# Minibinder design against a Spirosoma DUF4919 protein

The target is a DUF4919 domain-containing protein from Spirosoma.

Target sequence: MRFILLTLSLLPIYAFGQSNKQLKQELDSMYVLDQRNREWLAKLGNNQPLTDSLSTVYKTDRSKLAGALWAEQVKIDSSNLSRAEGILKEHGYPGKKLVGTPTNETVFYVIQHSNKIPTYLPLIRKAAEGEELPFSLYAMMLDRSLMYEGKPQLYGTQVSCRQLVSTKQSRCFVWPITDAKRVNERRKQAGFDLSVEENANRLNAAYEPKLTMDSVRKTYVMDKK

Starting binder: MKLEPDIELLIIAVFGNNQEAFDRLIEEYYEQNGEPESEEDELEAMRQVDKLSDELRGFLEPL

Co-folded model of the target and the binder:
Amino acid sequence: MRFILLTLSLLPIYAFGQSNKQLKQELDSMYVLDQRNREWLAKLGNNQPLTDSLSTVYKTDRSKLAGALWAEQVKIDSSNLSRAEGILKEHGYPGKKLVGTPTNETVFYVIQHSNKIPTYLPLIRKAAEGEELPFSLYAMMLDRSLMYEGKPQLYGTQVSCRQLVSTKQSRCFVWPITDAKRVNERRKQAGFDLSVEENANRLNAAYEPKLTMDSVRKTYVMDKK
Amino acid sequence: MKLEPDIELLIIAVFGNNQEAFDRLIEEYYEQNGEPESEEDELEAMRQVDKLSDELRGFLEPL
């Protein structure tokens, strides 16, 4: 519909450039939809004017706003994933050469926010190794996959909040890291700006460099098998 | 048994590392599912809150 007024069929030389421009525009729109409610949700606890404004826009009381934003985002994520999978089938990973920066990051975020990480992690790895996507983004997806598998992470990007079996108190902590002594070397090589310690502080999480999966399983409530 | 959480409370708990908010989420689980009758009921409440905490982090990262 939005292209009905355009006479694109009359400019065949521009069709090749238009397909890249159209893809870039579509990916940029998908990114806005992927991020907007997430950014709002992250700010609600610390931004009363924003909360009041959004409550008015969404015609909901304050207590239901976060749930409304979350539910809307779940629907957006499903639609974005369907479209991202179509793009992947048609173009492969739409990386830096095809769509430029930062547009090359959109499909990564859509997959990161989906249940399809195991399916697409190899494709994301290949894109990052080929410099079509920042390696730090692949590193975050890999760490998330490792944590979900109950394995130590490589780059210290993941935090978990779990309750201690002994005291029933909650603790947010950096998930165990393989060879933690070298994690900040790995982070720098992958392109992270913050050390693991700085990132833990940003996320209000405890960092214990010697933490192991064995100690996590003994210390915290774990998922039912 | 599931917890349908107050999403703002979950955000405060996880990103604020806020114990009172975590305790309130446990109370919400009991309000929705009944008071615990065993240690296994208490463990299940904790598992549900922990599961939601990980889901929230996955949902809001890459921040």

All structures and effects on binding described here come from computation, not measurement.

## Aspartate 50 to asparagine, leucine 63 to methionine

Asp50, in the binder's third helix, lies against target Arg162 and hydrogen-bonds to Gln163. The binder's last residue, Leu63, makes a backbone hydrogen bond to target Arg202.

The candidate is a better predicted binder and becomes the running best. Asn50 still touches Arg162 and bonds to Gln163, and it now bonds to the backbone of target Val221, probably because an amide can donate a hydrogen bond where a carboxylate cannot. Met63 settles against target Arg38 and Ala42. Either replacement could supply the gain.

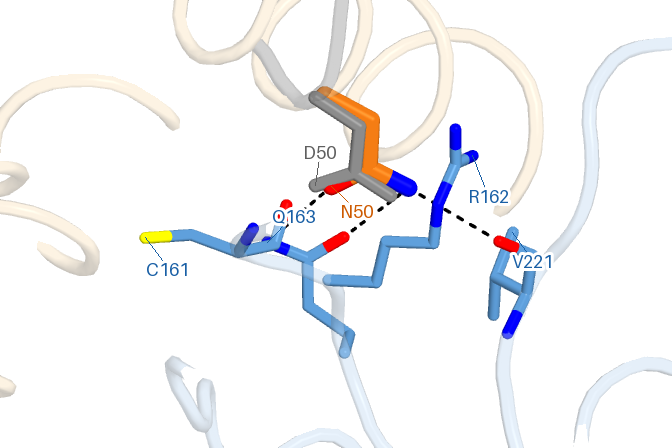
Aspartate 50 to asparagine near target Arg162, Gln163 and Val221, with the old side chain gray, the new one orange and target residues blue. Each close-up shows one of several predicted models, with close polar atoms joined by dashes; some don't hold up in repeat predictions, and the text doesn't count them.

## Glutamate 40 to tryptophan, aspartate 54 to tyrosine

Both positions are in the third helix. Glu40 forms a salt bridge with target Lys224, while Asp54 forms one with target Arg162 and hydrogen-bonds to Ser160.

These replacements are predicted to impair binding severely. Trp40 finds no lasting contact, and Tyr54 leans on target Tyr148. Binder Glu44 takes over the bridge to Lys224, so the lost pairing with Arg162 may be the greater cost.

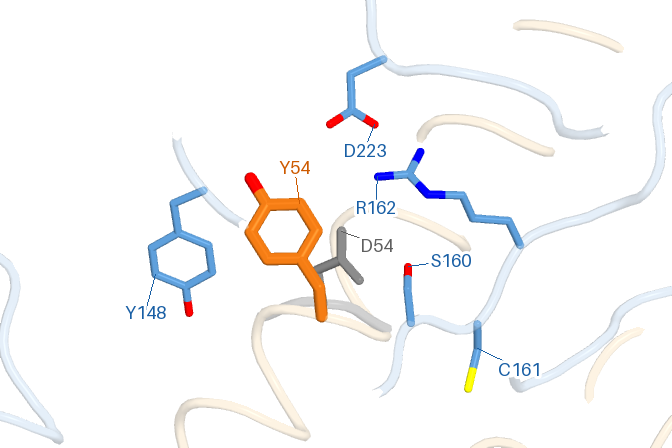
Aspartate 54 to tyrosine, with target Tyr148, Ser160 and Arg162.

## Serine 53 to tyrosine, leucine 60 to tryptophan

In the third helix, Ser53 only grazes target Cys161, and Leu60 rests against target Arg38 and Leu41.

The calculation strongly disfavors the pair. Tyr53 reaches Cys161, but Trp60 shifts to target Ala42, and binder Phe15 and Asn17 lose their hydrogen bonds to the target. The large rings may push the binder out of position.

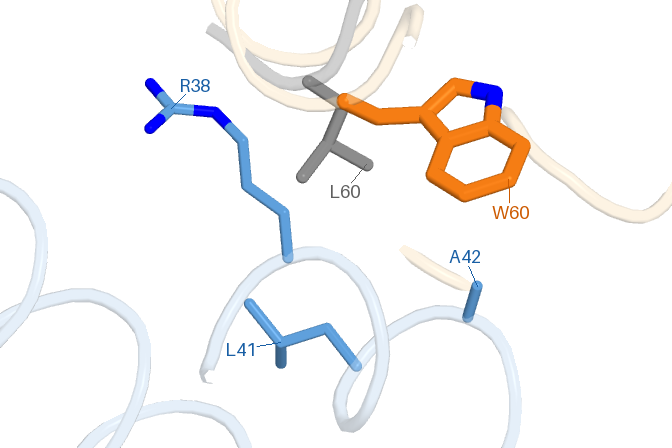
Leucine 60 to tryptophan, with target Arg38, Leu41 and Ala42.

## Phenylalanine 22 to glutamate, glutamate 40 to aspartate

Phe22, in the second helix, covers target Cys161, Ser170 and Cys172. Binder Glu40 pairs with target Lys224.

The result is a much poorer predicted binder. Glu22 hydrogen-bonds to target Gln163 and Ser170 but leaves both cysteines, and the shorter Asp40 hardly reaches Lys224. Polar bonds seem a poor substitute for a ring on this patch, though the broken salt bridge may contribute.

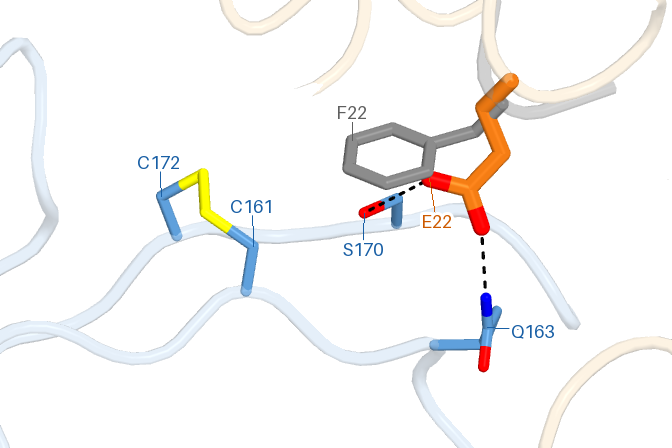
Phenylalanine 22 to glutamate, with target Cys161, Gln163, Ser170 and Cys172.

## Methionine 46 to alanine, leucine 56 to alanine, glycine 58 to alanine

Along the third helix, Met46 touches target Gln163, Lys168 and Val221, Leu56 meets target Trp70, and the Gly58 backbone bonds to target Arg144.

Together the replacements are predicted to improve binding, and all join the running best. Ala46 keeps Gln163 and Val221, Ala56 only brushes Trp70, and Ala58 retains the backbone bond. Binder Arg57 gains a bond to the backbone of target Leu203. Alanine may stabilize the helix, especially in place of glycine, or let it sit closer.

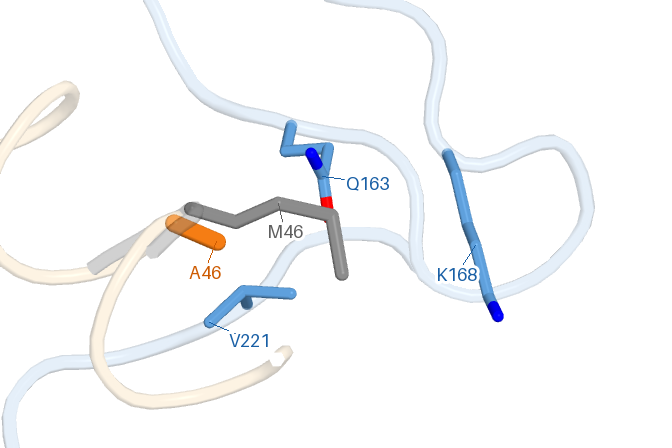
Methionine 46 to alanine, with target Gln163, Lys168 and Val221.

## Valine 14 to methionine, glutamine 19 to asparagine, glutamate 61 to alanine

Val14, in the first helix, skims target Cys161 and Cys172. Gln19, in the second, touches target Gln169 and bonds to the Ser170 backbone. In the binder's tail, the Glu61 backbone bonds to target Arg144.

This candidate is heavily disfavored by the calculation. Met14 adds no real contact, Asn19 keeps Ser170 but leaves Gln169, and Ala61 loses the bond to Arg144. Bonds from binder Phe15 and Arg57 also vanish, suggesting a general loosening.

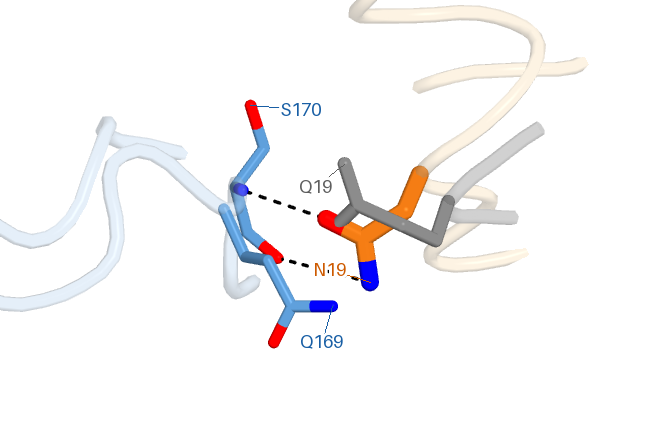
Glutamine 19 to asparagine, with target Gln169 and Ser170.

## Aspartate 54 to glutamate, alanine 58 to asparagine

Binder Asp54 engages target Ser160 and Arg162, and one turn later the Ala58 backbone bonds to target Arg144.

Predicted binding is essentially unchanged, and the running best stands. Glu54 keeps the salt bridge but loses Ser160 and approaches the like charge of target Asp223. Asn58 adds a hydrogen bond to Arg144. Gains and losses may cancel.

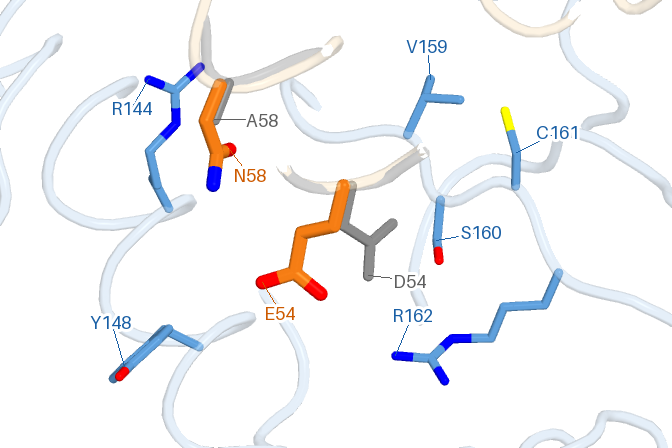
Alanine 58 to asparagine and aspartate 54 to glutamate, with target Arg144, Ser160 and Arg162.

## Alanine 58 to glutamate, phenylalanine 59 to tryptophan, leucine 60 to tyrosine

At the end of the third helix, Ala58 and Phe59 make backbone bonds to target Arg144 and Arg38, respectively. The Phe59 ring meets target Trp70 and Gln73, while Leu60 touches Arg38 and Leu41.

The candidate is a poorer predicted binder. Glu58 bonds to target Tyr148, Trp59 spreads onto Arg38 and Leu41, and Tyr60 moves to target Ala42. Both backbone bonds disappear, and binder Pro62 leaves target Tyr109 and Gln112, so the added bulk probably displaces the tail.

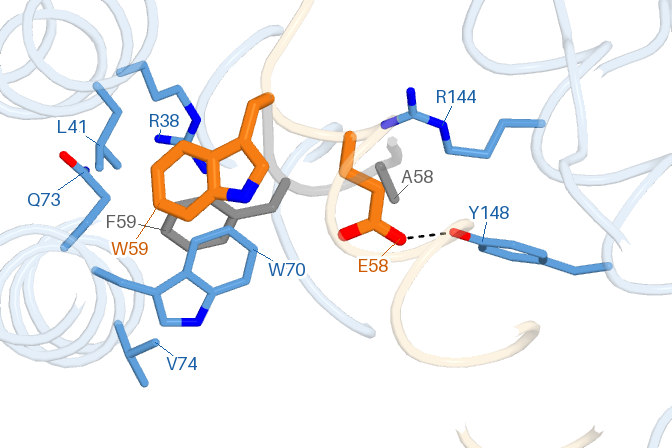
Phenylalanine 59 to tryptophan and alanine 58 to glutamate, with target Arg38, Trp70, Arg144 and Tyr148.

## Isoleucine 11 to leucine, proline 62 to glutamate

Ile11, in the first helix, contacts target Leu41. Pro62, in the tail, nestles among target Phe108, Tyr109, Gln112 and Met140, with a backbone bond to His113.

The calculation shows no clear preference, so neither replacement is kept. Leu11, similar in size and character, preserves the Leu41 contact. Glu62 retains only Tyr109, and the contacts do not explain why that costs so little.

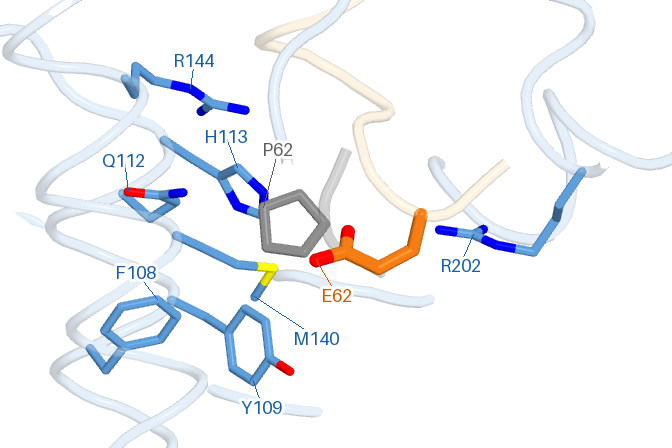
Proline 62 to glutamate, with target Phe108, Tyr109, Gln112 and His113.

## Arginine 47 to glutamine, asparagine 50 to tyrosine, phenylalanine 59 to asparagine

In the third helix, Arg47 bonds to the backbone of target Met222 and lies along Asp223 and Lys224. Asn50 bonds to the backbones of target Gln163 and Val221, and Phe59 sits against target Trp70 and Gln73.

The combination is predicted to impair binding greatly. Gln47 keeps its bond, but Tyr50 trades hydrogen bonds for surface contact, and Asn59 holds only its backbone bond to target Arg38. Losing both a polar anchor and an aromatic contact likely explains the drop.

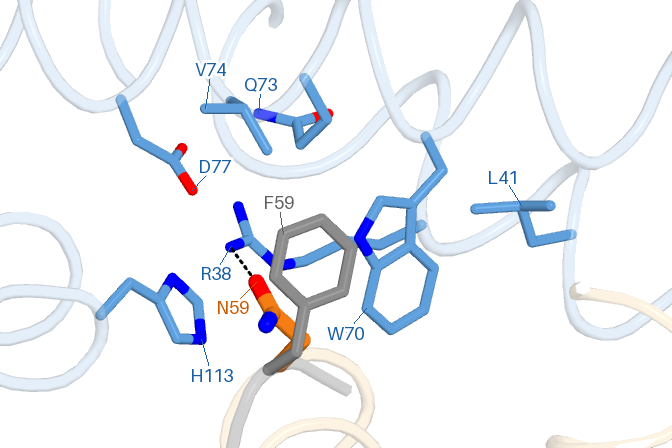
Phenylalanine 59 to asparagine, with target Arg38, Trp70 and Gln73.

## Alanine 56 to arginine, methionine 63 to phenylalanine

Ala56, in the third helix, lightly contacts target Trp70, and the binder's terminal Met63 lies against target Arg38.

This is a far poorer predicted binder. It cannot be placed reliably on the target, so its contacts are unknown. A long, charged side chain beside Trp70 or a rigid ring at the terminus may not fit.

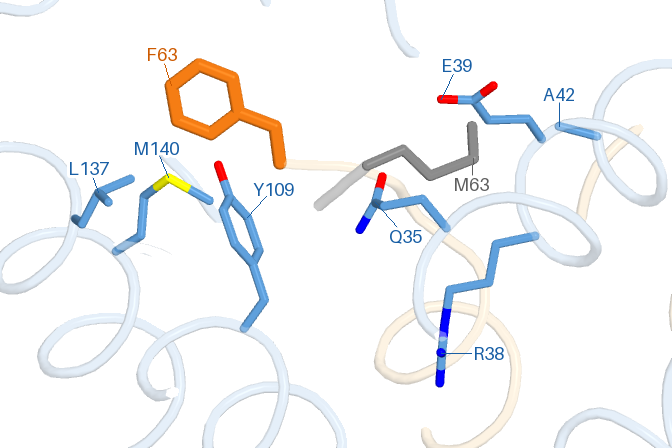
Methionine 63 to phenylalanine, with target Arg38, Ala42 and Tyr109.

## Glutamate 8 to glutamine, aspartate 54 to leucine

Glu8, in the first helix, has only marginal contact with target Arg62 and Ala66. Binder Asp54 bonds to target Ser160 and pairs with Arg162.

The calculation strongly disfavors the candidate and yields no trustworthy binding position. Leucine can make neither of aspartate's polar interactions, so position 54 is the likelier cause, consistent with the earlier tyrosine and glutamate candidates.

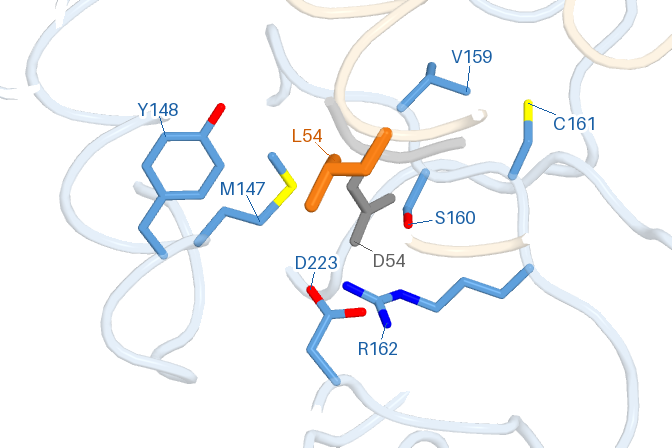
Aspartate 54 to leucine, with target Ser160, Arg162 and Asp223.

## Isoleucine 7 to phenylalanine, glutamate 8 to lysine, arginine 57 to glutamine

In the first helix, Ile7 lies over target Ala66, Gly67 and Trp70, with Glu8 at the fringe. Arg57, in the third, touches target Val159 and bonds to the Leu203 backbone.

These replacements are predicted to impair binding. Phe7 keeps the same partners and Lys8 stays peripheral. Gln57 bonds to target Arg144 and Val159 instead of Leu203, while binder Glu61 and Pro62 lose backbone bonds. The shorter side chain at 57 may unsettle the tail.

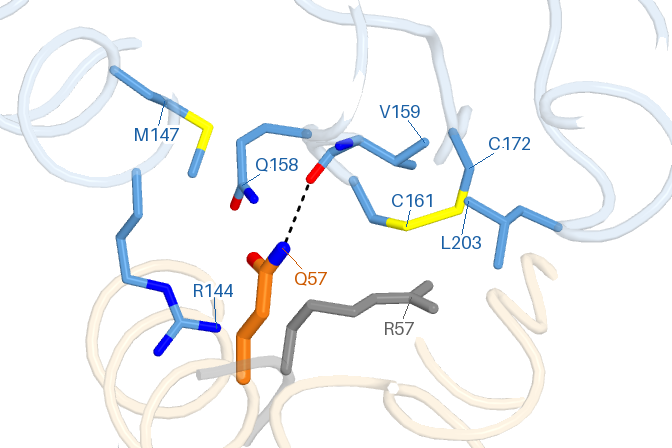
Arginine 57 to glutamine, with target Arg144, Val159 and Leu203.

## Isoleucine 7 to valine, phenylalanine 22 to glutamine, proline 62 to leucine

Binder Ile7 touches target Ala66, Gly67 and Trp70, and Phe22 covers target Cys161, Ser170 and Cys172. Pro62 occupies the site around target Tyr109 and His113.

A much poorer predicted binder results. Val7 preserves its contacts, Gln22 keeps only Ser170, and Leu62 swings away toward target Gln35. A polar residue at 22 again uncovers the cysteines, a plausible cause, although the displaced tail may matter too.

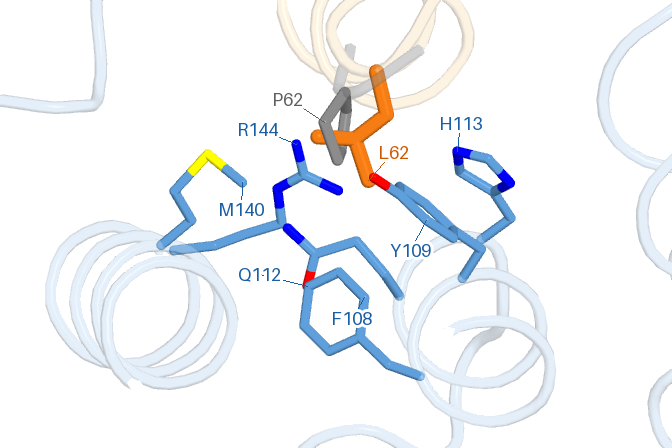
Proline 62 to leucine, with target Phe108, Tyr109 and His113.

## Phenylalanine 15 to leucine, isoleucine 26 to tyrosine

Phe15, in the first helix, makes a backbone bond to target Asn204. Ile26, in the second, scarcely reaches target Gln163.

The calculation favors this pair, which becomes the running best. Leu15 keeps the bond and adds contact with target Ala42. Tyr26 hydrogen-bonds to target Gln163 and Ser170, plausibly because its ring carries a hydroxyl beyond isoleucine's reach. Binder Val14 and Asp54 also engage target Cys161. The two contributions cannot be separated.

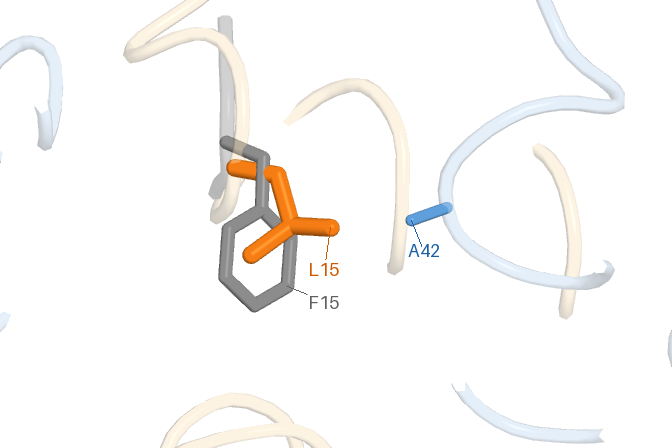
Phenylalanine 15 to leucine, with target Ala42.

## Asparagine 50 to arginine, arginine 57 to glutamate

Binder Asn50 lies against target Arg162 and bonds to the Gln163 and Val221 backbones. Binder Arg57 contacts target Val159 and Leu203.

The replacements are predicted to impair binding drastically, and no dependable placement emerges. Arg50 would bring bulk and a like charge beside Arg162, while Glu57 could not donate a side-chain hydrogen bond to the Leu203 backbone. Either might be responsible.

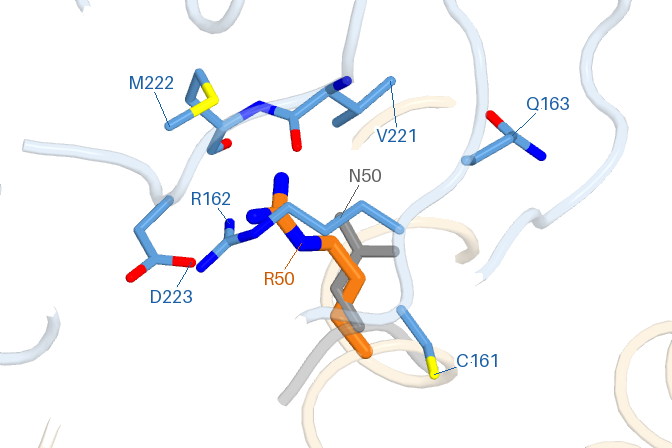
Asparagine 50 to arginine, laid onto the earlier design's pose, with target Arg162, Gln163 and Val221.

## Alanine 13 to tyrosine, tyrosine 26 to tryptophan

Ala13, in the first helix, just reaches target Cys172. Binder Tyr26 bonds to target Gln163 and Ser170.

The candidate is disfavored by the calculation. Tyr13 moves onto target Cys161 and Ser170, while binder Phe22 leaves both cysteines, suggesting that the rings compete for one patch. Trp26 keeps the bond to Gln163 but loses Ser170.

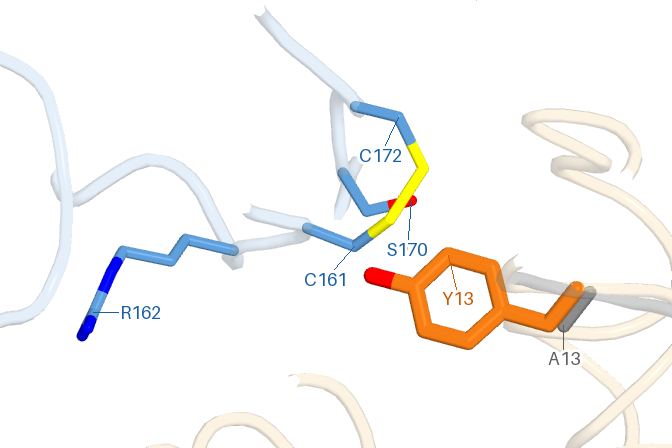
Alanine 13 to tyrosine, with target Cys161, Ser170 and Cys172.

## Glutamine 19 to valine, phenylalanine 59 to methionine

Binder Gln19 touches target Gln169. Binder Phe59 rests against target Trp70, Gln73 and Val74, with its backbone bonded to Arg38.

This is a poorer predicted binder. Val19 shifts to target Ser170, Arg171 and Cys172, and nearby binder Leu15 and Asn17 each lose a hydrogen bond, though Asn17 finds others. Met59 loses Val74, perhaps filling the site less well than a phenyl ring.

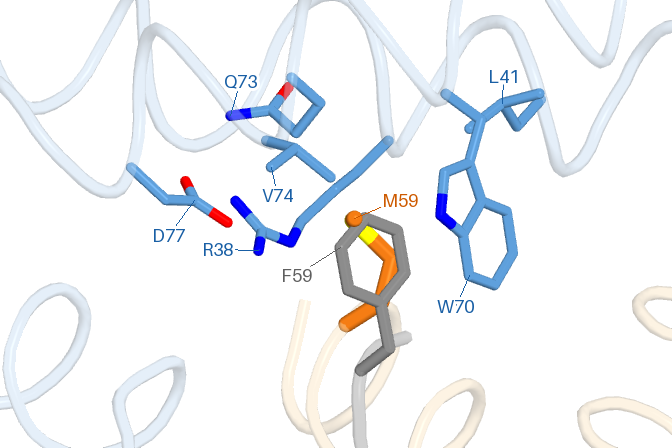
Phenylalanine 59 to methionine, with target Trp70, Gln73 and Val74.

## Final design and the target's preferences

The best design overall carries Leu15, Tyr26, Ala46, Asn50, Ala56, Ala58 and Met63. It is a far better predicted binder than the start, with a confidently modelled interface.

Final binder: MKLEPDIELLIIAVLGNNQEAFDRLYEEYYEQNGEPESEEDELEAARQVNKLSDEARAFLEPM

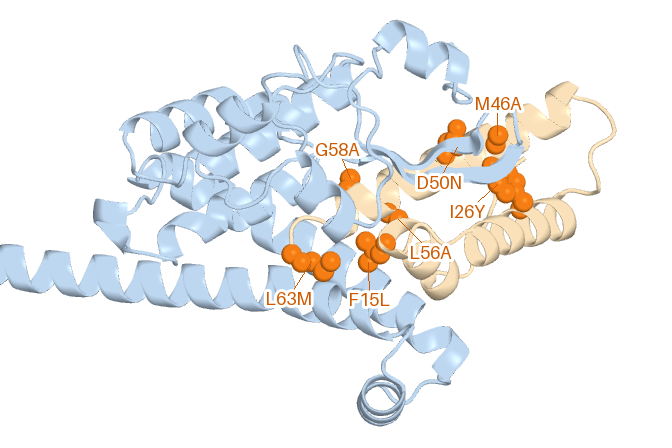
The final complex, with the target pale blue, the binder pale orange and side chains that differ from the start as orange spheres.

Every candidate combines replacements, so preferences at single positions are inferences. Along the target's strands, the predictions favor an acid at binder position 54 for Arg162 and a compact amide at 50 for the Gln163 and Val221 backbones. They also favor phenylalanine at 22 over Cys161 and Cys172, tyrosine at 26 for Gln163 and Ser170, and arginine at 57 reaching Leu203.

On the target's helices, the predictions favor moderately sized hydrophobic side chains: binder Ile7, Phe59 and Leu60 around target Trp70, isoleucine or leucine at 11 against Leu41, and Leu15 and Met63 beside Ala42. Alanine suffices at binder positions 46, 56 and 58.

The predictions argue against removing the charge at binder position 54, making 22 polar, enlarging 50 or shortening 57. They also discourage large rings at 13, 53 and 60, where new contacts come with the loss of existing ones.